A binder at this site must cover nonpolar side chains on several helices while also satisfying the polar backbone of the adjoining loops. The target is a HigA-family addiction module antidote protein from Sphaerotilaceae, and the binder is a 123-residue nanobody.

Target sequence: MRATPRPPVLPLAPRGVPLRRPEHPGRFLNRHCLMPLGISQSAAARLLGISRRRVSELVLGQRAMSADTAIRCALAFGVDAGFWLQLQARWDSYHHWRELRERMREGRDRPVQRPPAG

Starting nanobody: EVQLVESGGGLVQAGGSLRLFCAASGFPVSDYVMAWLRQAPGKRREWVATIEYSGRTDYADSVKDRFTISRDNAKNTVSLQMNSLKPEDTAIYFCARFFNLRVGDTPAQLFYWGQGTQVTVSS

Computed backbone of the complex, before any changes:
């Protein structure tokens, strides 16, 4: 059927979801810890006690910053584990919101409806 | 004000030894991860050694077993003992403090480092 379906009204991002694309914590690690200190990915693997592949995937933004990695980064660089986990939560929230919004726009998910302003 | 002042650099013959000092003010060195970096002319900065809160140390492969990083909390200094020096160790050496970023901080700068001290190793 027919010419002009009315698109659903899409909700605004919930409070706490970043409005702008945040930096992945692994890219943050590379840009702010590894590169300024001249630490190679091989050396980072030794400092963090993790595999070279795990470092590479983090740096490329292809692997989530887990609690284990966050604690290891706190020990190696003095940046609180909570800071790393906050960056990961911001990354996850941003990308999941965009994915969910896209599904709503395409009709694959029901849009979240807010009551009319009172 | 946070300050890091490196000293102890100079000219030394290959095979010799040199001890570098980093005098810190404005913060206790025991509260931060501290490091030594170096930069040779025309090359990128290179990590040399790190000492973390517990006193655990780590070293770049190129200096392992020749260099020793240490910390004196009472004097608020970090030191780098450099033994068996090679011409390849010639560089400006920088003391660096890692920034303690916490939840809610907006990172603008993660590291603070001083002006450096020149080490020249002649063959």

All structures and effects on binding come from a model's predictions, and none is measured. Numbering runs sequentially along each chain, without an antibody scheme. Residues belong to the binder unless marked as the target's, and the parent sequence is the best design so far.

## Mutant 1: R56Y/P107V

R56 in CDR2 grazes target L47, and P107 in CDR3 rests against target F28 and F83. With R56Y/P107V, the binder is predicted to bind less avidly, so the parent sequence stays. The model cannot place this mutant reliably, and neither mutation can be blamed alone.

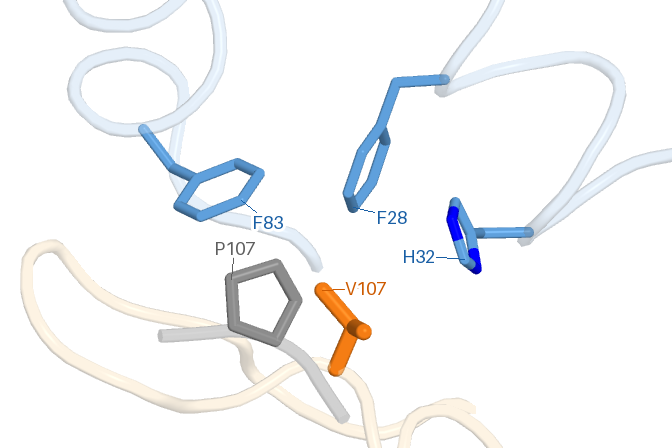
P107V near target F28, H32 and F83, with the old side chain gray, the new one orange and target residues blue. Only one of the repeated predictions is pictured each time, with dashes for its possible hydrogen bonds; a bond that most other predictions lack is treated as absent in the text.

## Mutant 2: F111I

F111 in CDR3 covers target H32, C33, P36 and L37. The model says F111I leaves the interface about as strong as before, and the mutation is not kept. Isoleucine retains only target P36 and L37, and L110 loses target F28, which suggests that the lost contacts contribute little here.

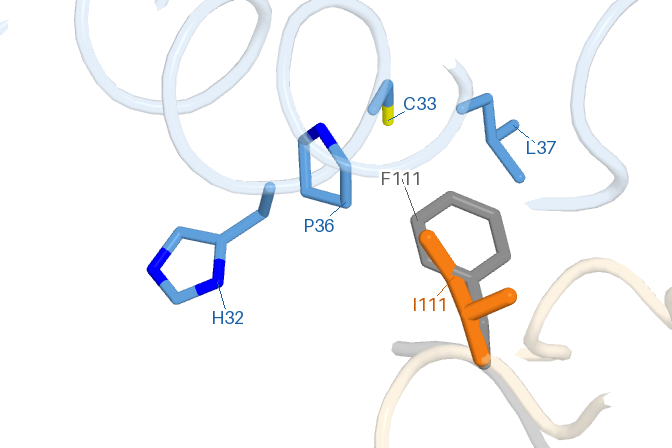
F111I beside target H32, C33, P36 and L37.

## Mutant 3: L101F/V103Y

In CDR3, L101 forms a backbone hydrogen bond with target D80 and touches target F83, while V103 lies on target G82. Compared with the parent sequence, L101F/V103Y is predicted to reduce affinity and is dropped. No reliable binding mode emerges, possibly because one or both rings are too bulky so close to the target backbone.

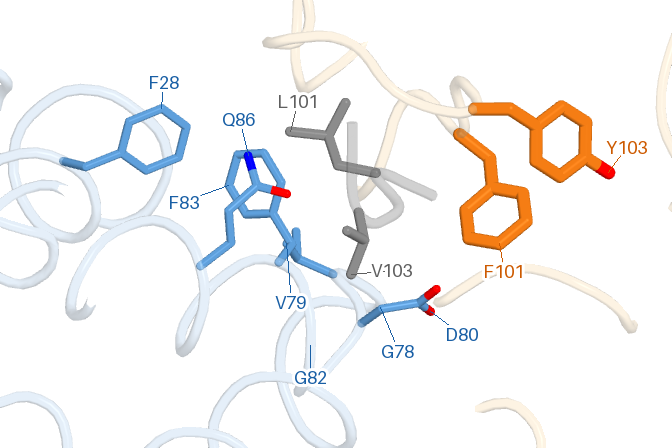
L101F/V103Y laid onto the parent's pose, with target F28, G78, V79, D80, G82, F83 and Q86.

## Mutant 4: Y53R

Y53 in CDR2 lies against target G78 and hydrogen-bonds to its backbone. In terms of predicted binding, Y53R is an improvement, and it enters the parent sequence. Arginine bonds instead to the backbone of target A74. Its flexible, positively charged side chain may suit a carbonyl near the end of a helix.

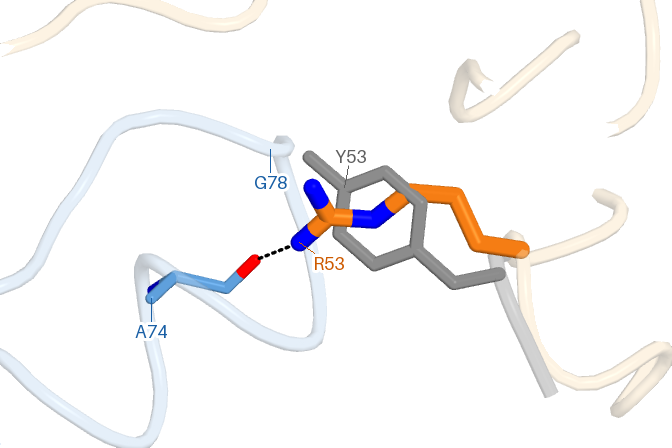
Y53R with target A74 and G78.

## Mutant 5: P107W

P107 now contacts target F83. With P107W, the binder is expected to bind far less avidly, so proline stays. The model finds no convincing complex. Tryptophan may be too large for the space, or CDR3 may depend on the rigidity of proline.

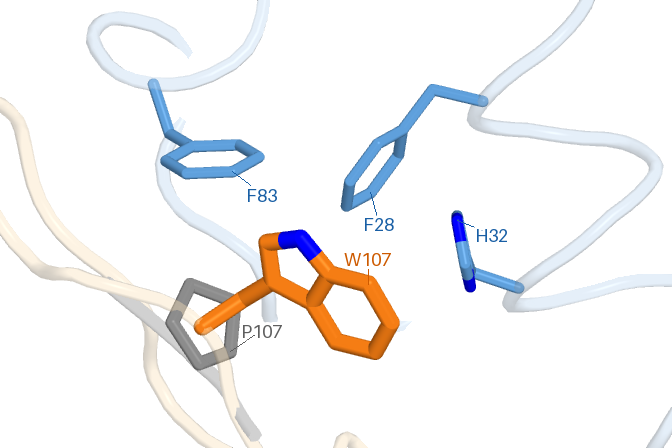
P107W near target F28, H32 and F83.

## Mutant 6: L101N/L110F

L101 pairs its backbone with those of target G78 and D80 and touches target V79 and F83. L110, also in CDR3, meets target F28, H32 and C33. The model says L101N/L110F leaves interface strength about unchanged, and the parent sequence stands. N101 only brushes target G78 and D80, whereas F110 adds target F83 and P107 gains target H32. These gains may offset the loss at position 101.

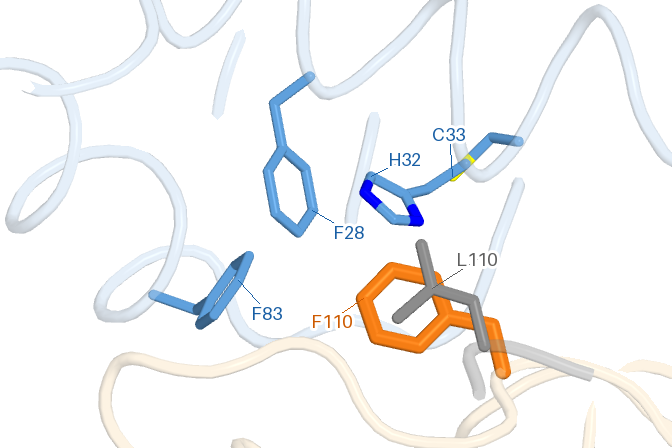
L110F among target F28, H32, C33 and F83.

## Mutant 7: E52M/L101V

E52 in CDR2 sits against target L75, and L101 holds the backbone bonds and nonpolar contacts just described. Compared with the parent sequence, E52M/L101V is predicted to enhance affinity greatly, and both mutations are carried forward. M52 reaches target L75 and A76, while V101 keeps the contacts of leucine. Methionine probably avoids burying a charge on a nonpolar patch, and β-branched valine may favor an extended backbone, but their contributions cannot be separated.

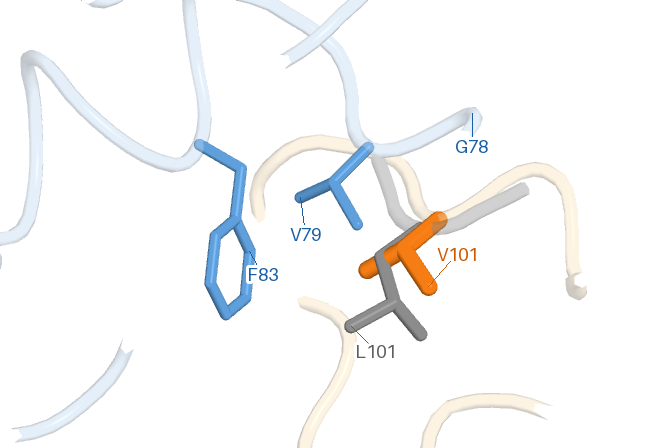
L101V with target G78, V79 and F83.

## Mutant 8: N100P/V103L

N100 in CDR3 skims target G78, and V103 covers target G82. For predicted binding, N100P/V103L is a step backward and is set aside. P100 remains peripheral, L103 shifts to target Q86, and V101 loses its backbone bond to target G78. Either proline's constraint or leucine's length could displace the loop.

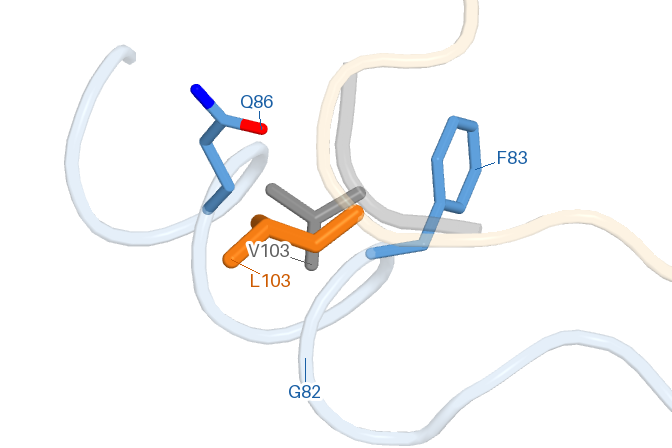
V103L beside target G82, F83 and Q86.

## Mutant 9: D58E/F99Y

D58 in CDR2 contacts target L47, while F99 in CDR3 lightly touches target F77 and G78. With D58E/F99Y, the binder is predicted to bind more avidly, and both mutations join the parent sequence. The new residues have the same partners as the old, so the contacts do not explain the gain.

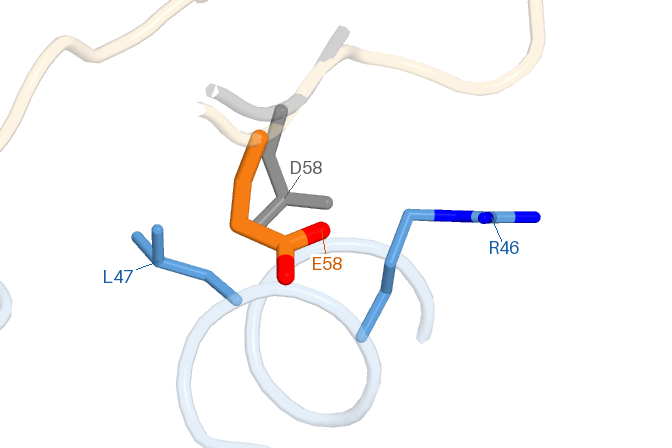
D58E with target R46 and L47.

## Mutant 10: V33L/L110F

V33 in CDR1 rests on target A76, and L110 now meets target F28, H32 and V79. The model says V33L/L110F greatly weakens the interface, so neither is kept. L33 retains its partner, and F110 adds target C33 and F83. CDR2 gains contacts with target R46 and L47, but M52 loses target L75, and framework W47 loses target L47 and its backbone bond to target G38. Since L110F is tolerated in mutant 6, the larger L33 may be shifting the binder, although the backgrounds differ.

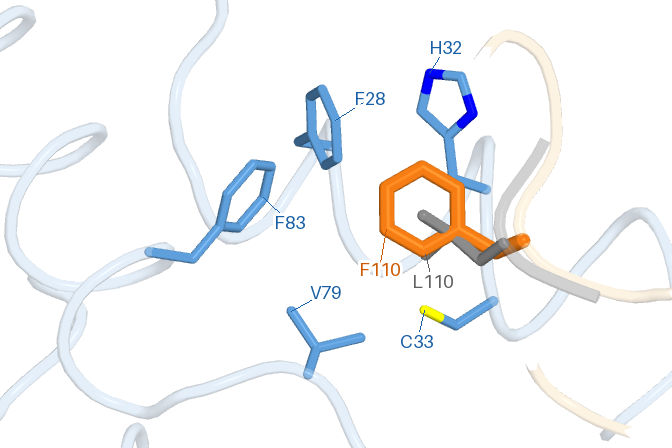
L110F among target F28, H32, C33, V79 and F83.

## Mutant 11: D105F/L110Y

D105 in CDR3 grazes target F83, and L110 lies against target F28, H32 and V79. Compared with the parent sequence, D105F/L110Y is predicted to reduce affinity sharply and is discarded. F105 adds no real contact, and Y110 settles on target C33, L37 and V79. E58 gains a salt bridge to target R46, but W47, R53 and V101 lose hydrogen bonds to target G38, A74 and G78, respectively. Losses so widely spread suggest that the whole binder is reseated.

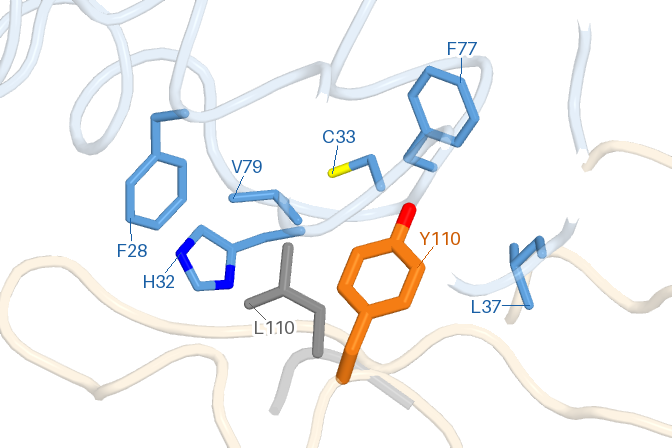
L110Y with target F28, H32, C33, L37, F77 and V79.

## Mutant 12: E58V/F98V

E58 touches target L47, and F98 in CDR3 spans target L37 and F77. In terms of predicted binding, E58V/F98V is a large step backward, leaving the parent sequence unchanged. V58 adds target R46, V98 exchanges target L37 for target G78, and W47 loses target L47. Removing the ring may leave a hydrophobic gap, though E58V could also contribute.

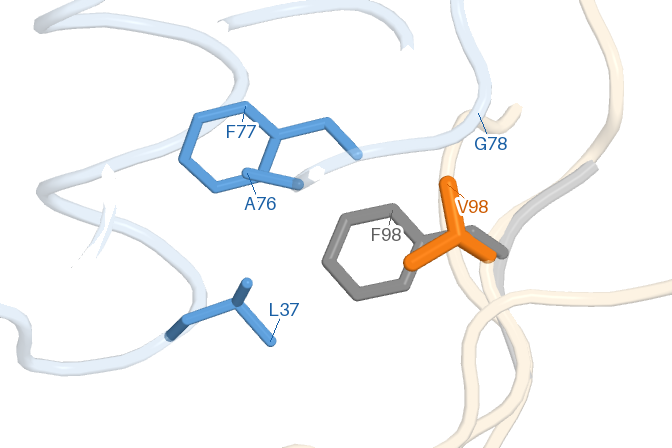
F98V beside target L37, A76, F77 and G78.

## Mutant 13: V103H

V103 sits over target G82. With V103H, the binder is expected to bind less avidly, so valine stays. Histidine keeps that contact and adds a hydrogen bond to target Q86, while L110 loses target V79. The new bond apparently does not repay the cost of fitting a larger, polar ring.

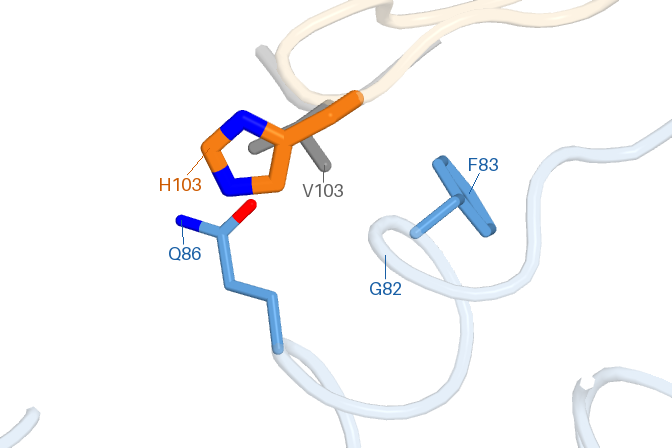
V103H with target G82, F83 and Q86.

## Mutant 14: V101N/L110V

V101 pairs with the backbone of target G78 and D80 and contacts target V79 and F83. L110 meets target F28, H32 and V79. The model says V101N/L110V weakens the interface, and the pair is rejected. N101 holds only target D80, and V110 scarcely reaches the surface. R56 gains a bond to the backbone of target R46, but M52 loses target L75 and V103 loses target G82. Unlike phenylalanine in mutant 6, valine may be too small to compensate for N101.

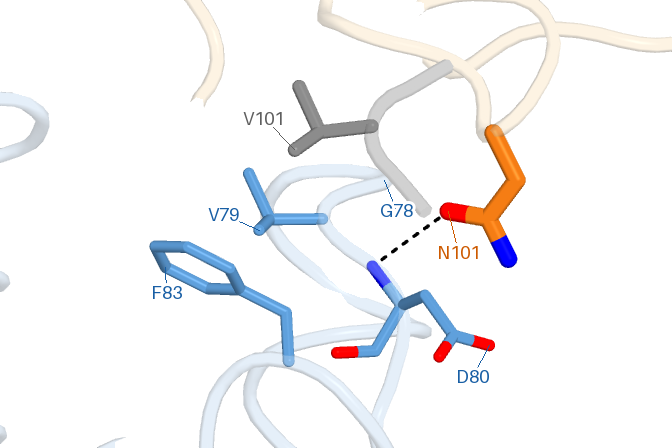
V101N near target G78, V79, D80 and F83.

## Mutant 15: F98V/F111Y

F98 lies on target L37 and F77, and F111 on target P36 and L37. Compared with the parent sequence, F98V/F111Y is predicted to reduce affinity greatly and is not adopted. V98 retains only target F77, while Y111 keeps its partners and adds a hydrogen bond to the backbone of target C33. Both F98V mutants lose that residue's contact with target L37 and fare badly, which implicates the missing ring without isolating it.

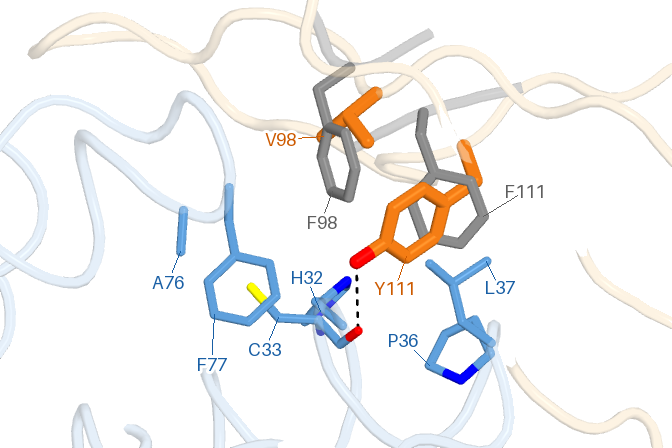
F98V/F111Y with target H32, C33, P36, L37, A76 and F77.

## The best design and what the target favors

The best design is mutant 9, which carries E52M/Y53R/D58E/F99Y/L101V relative to the start and is predicted to bind far better, with a confidently modelled interface.

Final sequence: EVQLVESGGGLVQAGGSLRLFCAASGFPVSDYVMAWLRQAPGKRREWVATIMRSGRTEYADSVKDRFTISRDNAKNTVSLQMNSLKPEDTAIYFCARFYNVRVGDTPAQLFYWGQGTQVTVSS

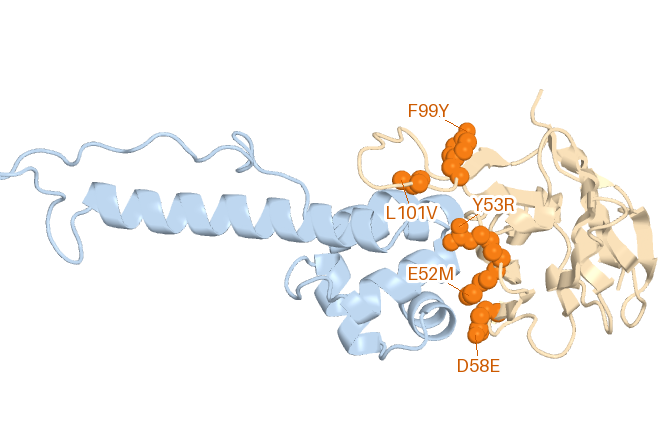
The final complex, with the target pale blue, the binder pale orange and side chains that differ from the start as orange spheres.

The predictions favor nonpolar packing combined with hydrogen bonds to the target backbone. In the framework, R45 and W47 bond to the backbone of target P36 to G38, and D61 forms a salt bridge with target R46, although these positions are untested. In CDR2, arginine is preferred to tyrosine at 53. Methionine at 52 is favored together with V101, which pairs with the target loop from G78 to D80, and E58 is favored together with Y99.

Elsewhere in CDR3, the predictions favor an aromatic ring at 98 across target L37 and F77, compact valine at 103 over target G82, and proline at 107 against target F83. Leucine serves at 110, and either phenylalanine or isoleucine at 111. They argue against enlarging 103 or 107 and, on the weaker evidence of paired mutations, against shrinking 98 or 110, enlarging 33, or placing tyrosine at 110. Added contacts are not expected to help when they come at the expense of the existing backbone bonds and packing.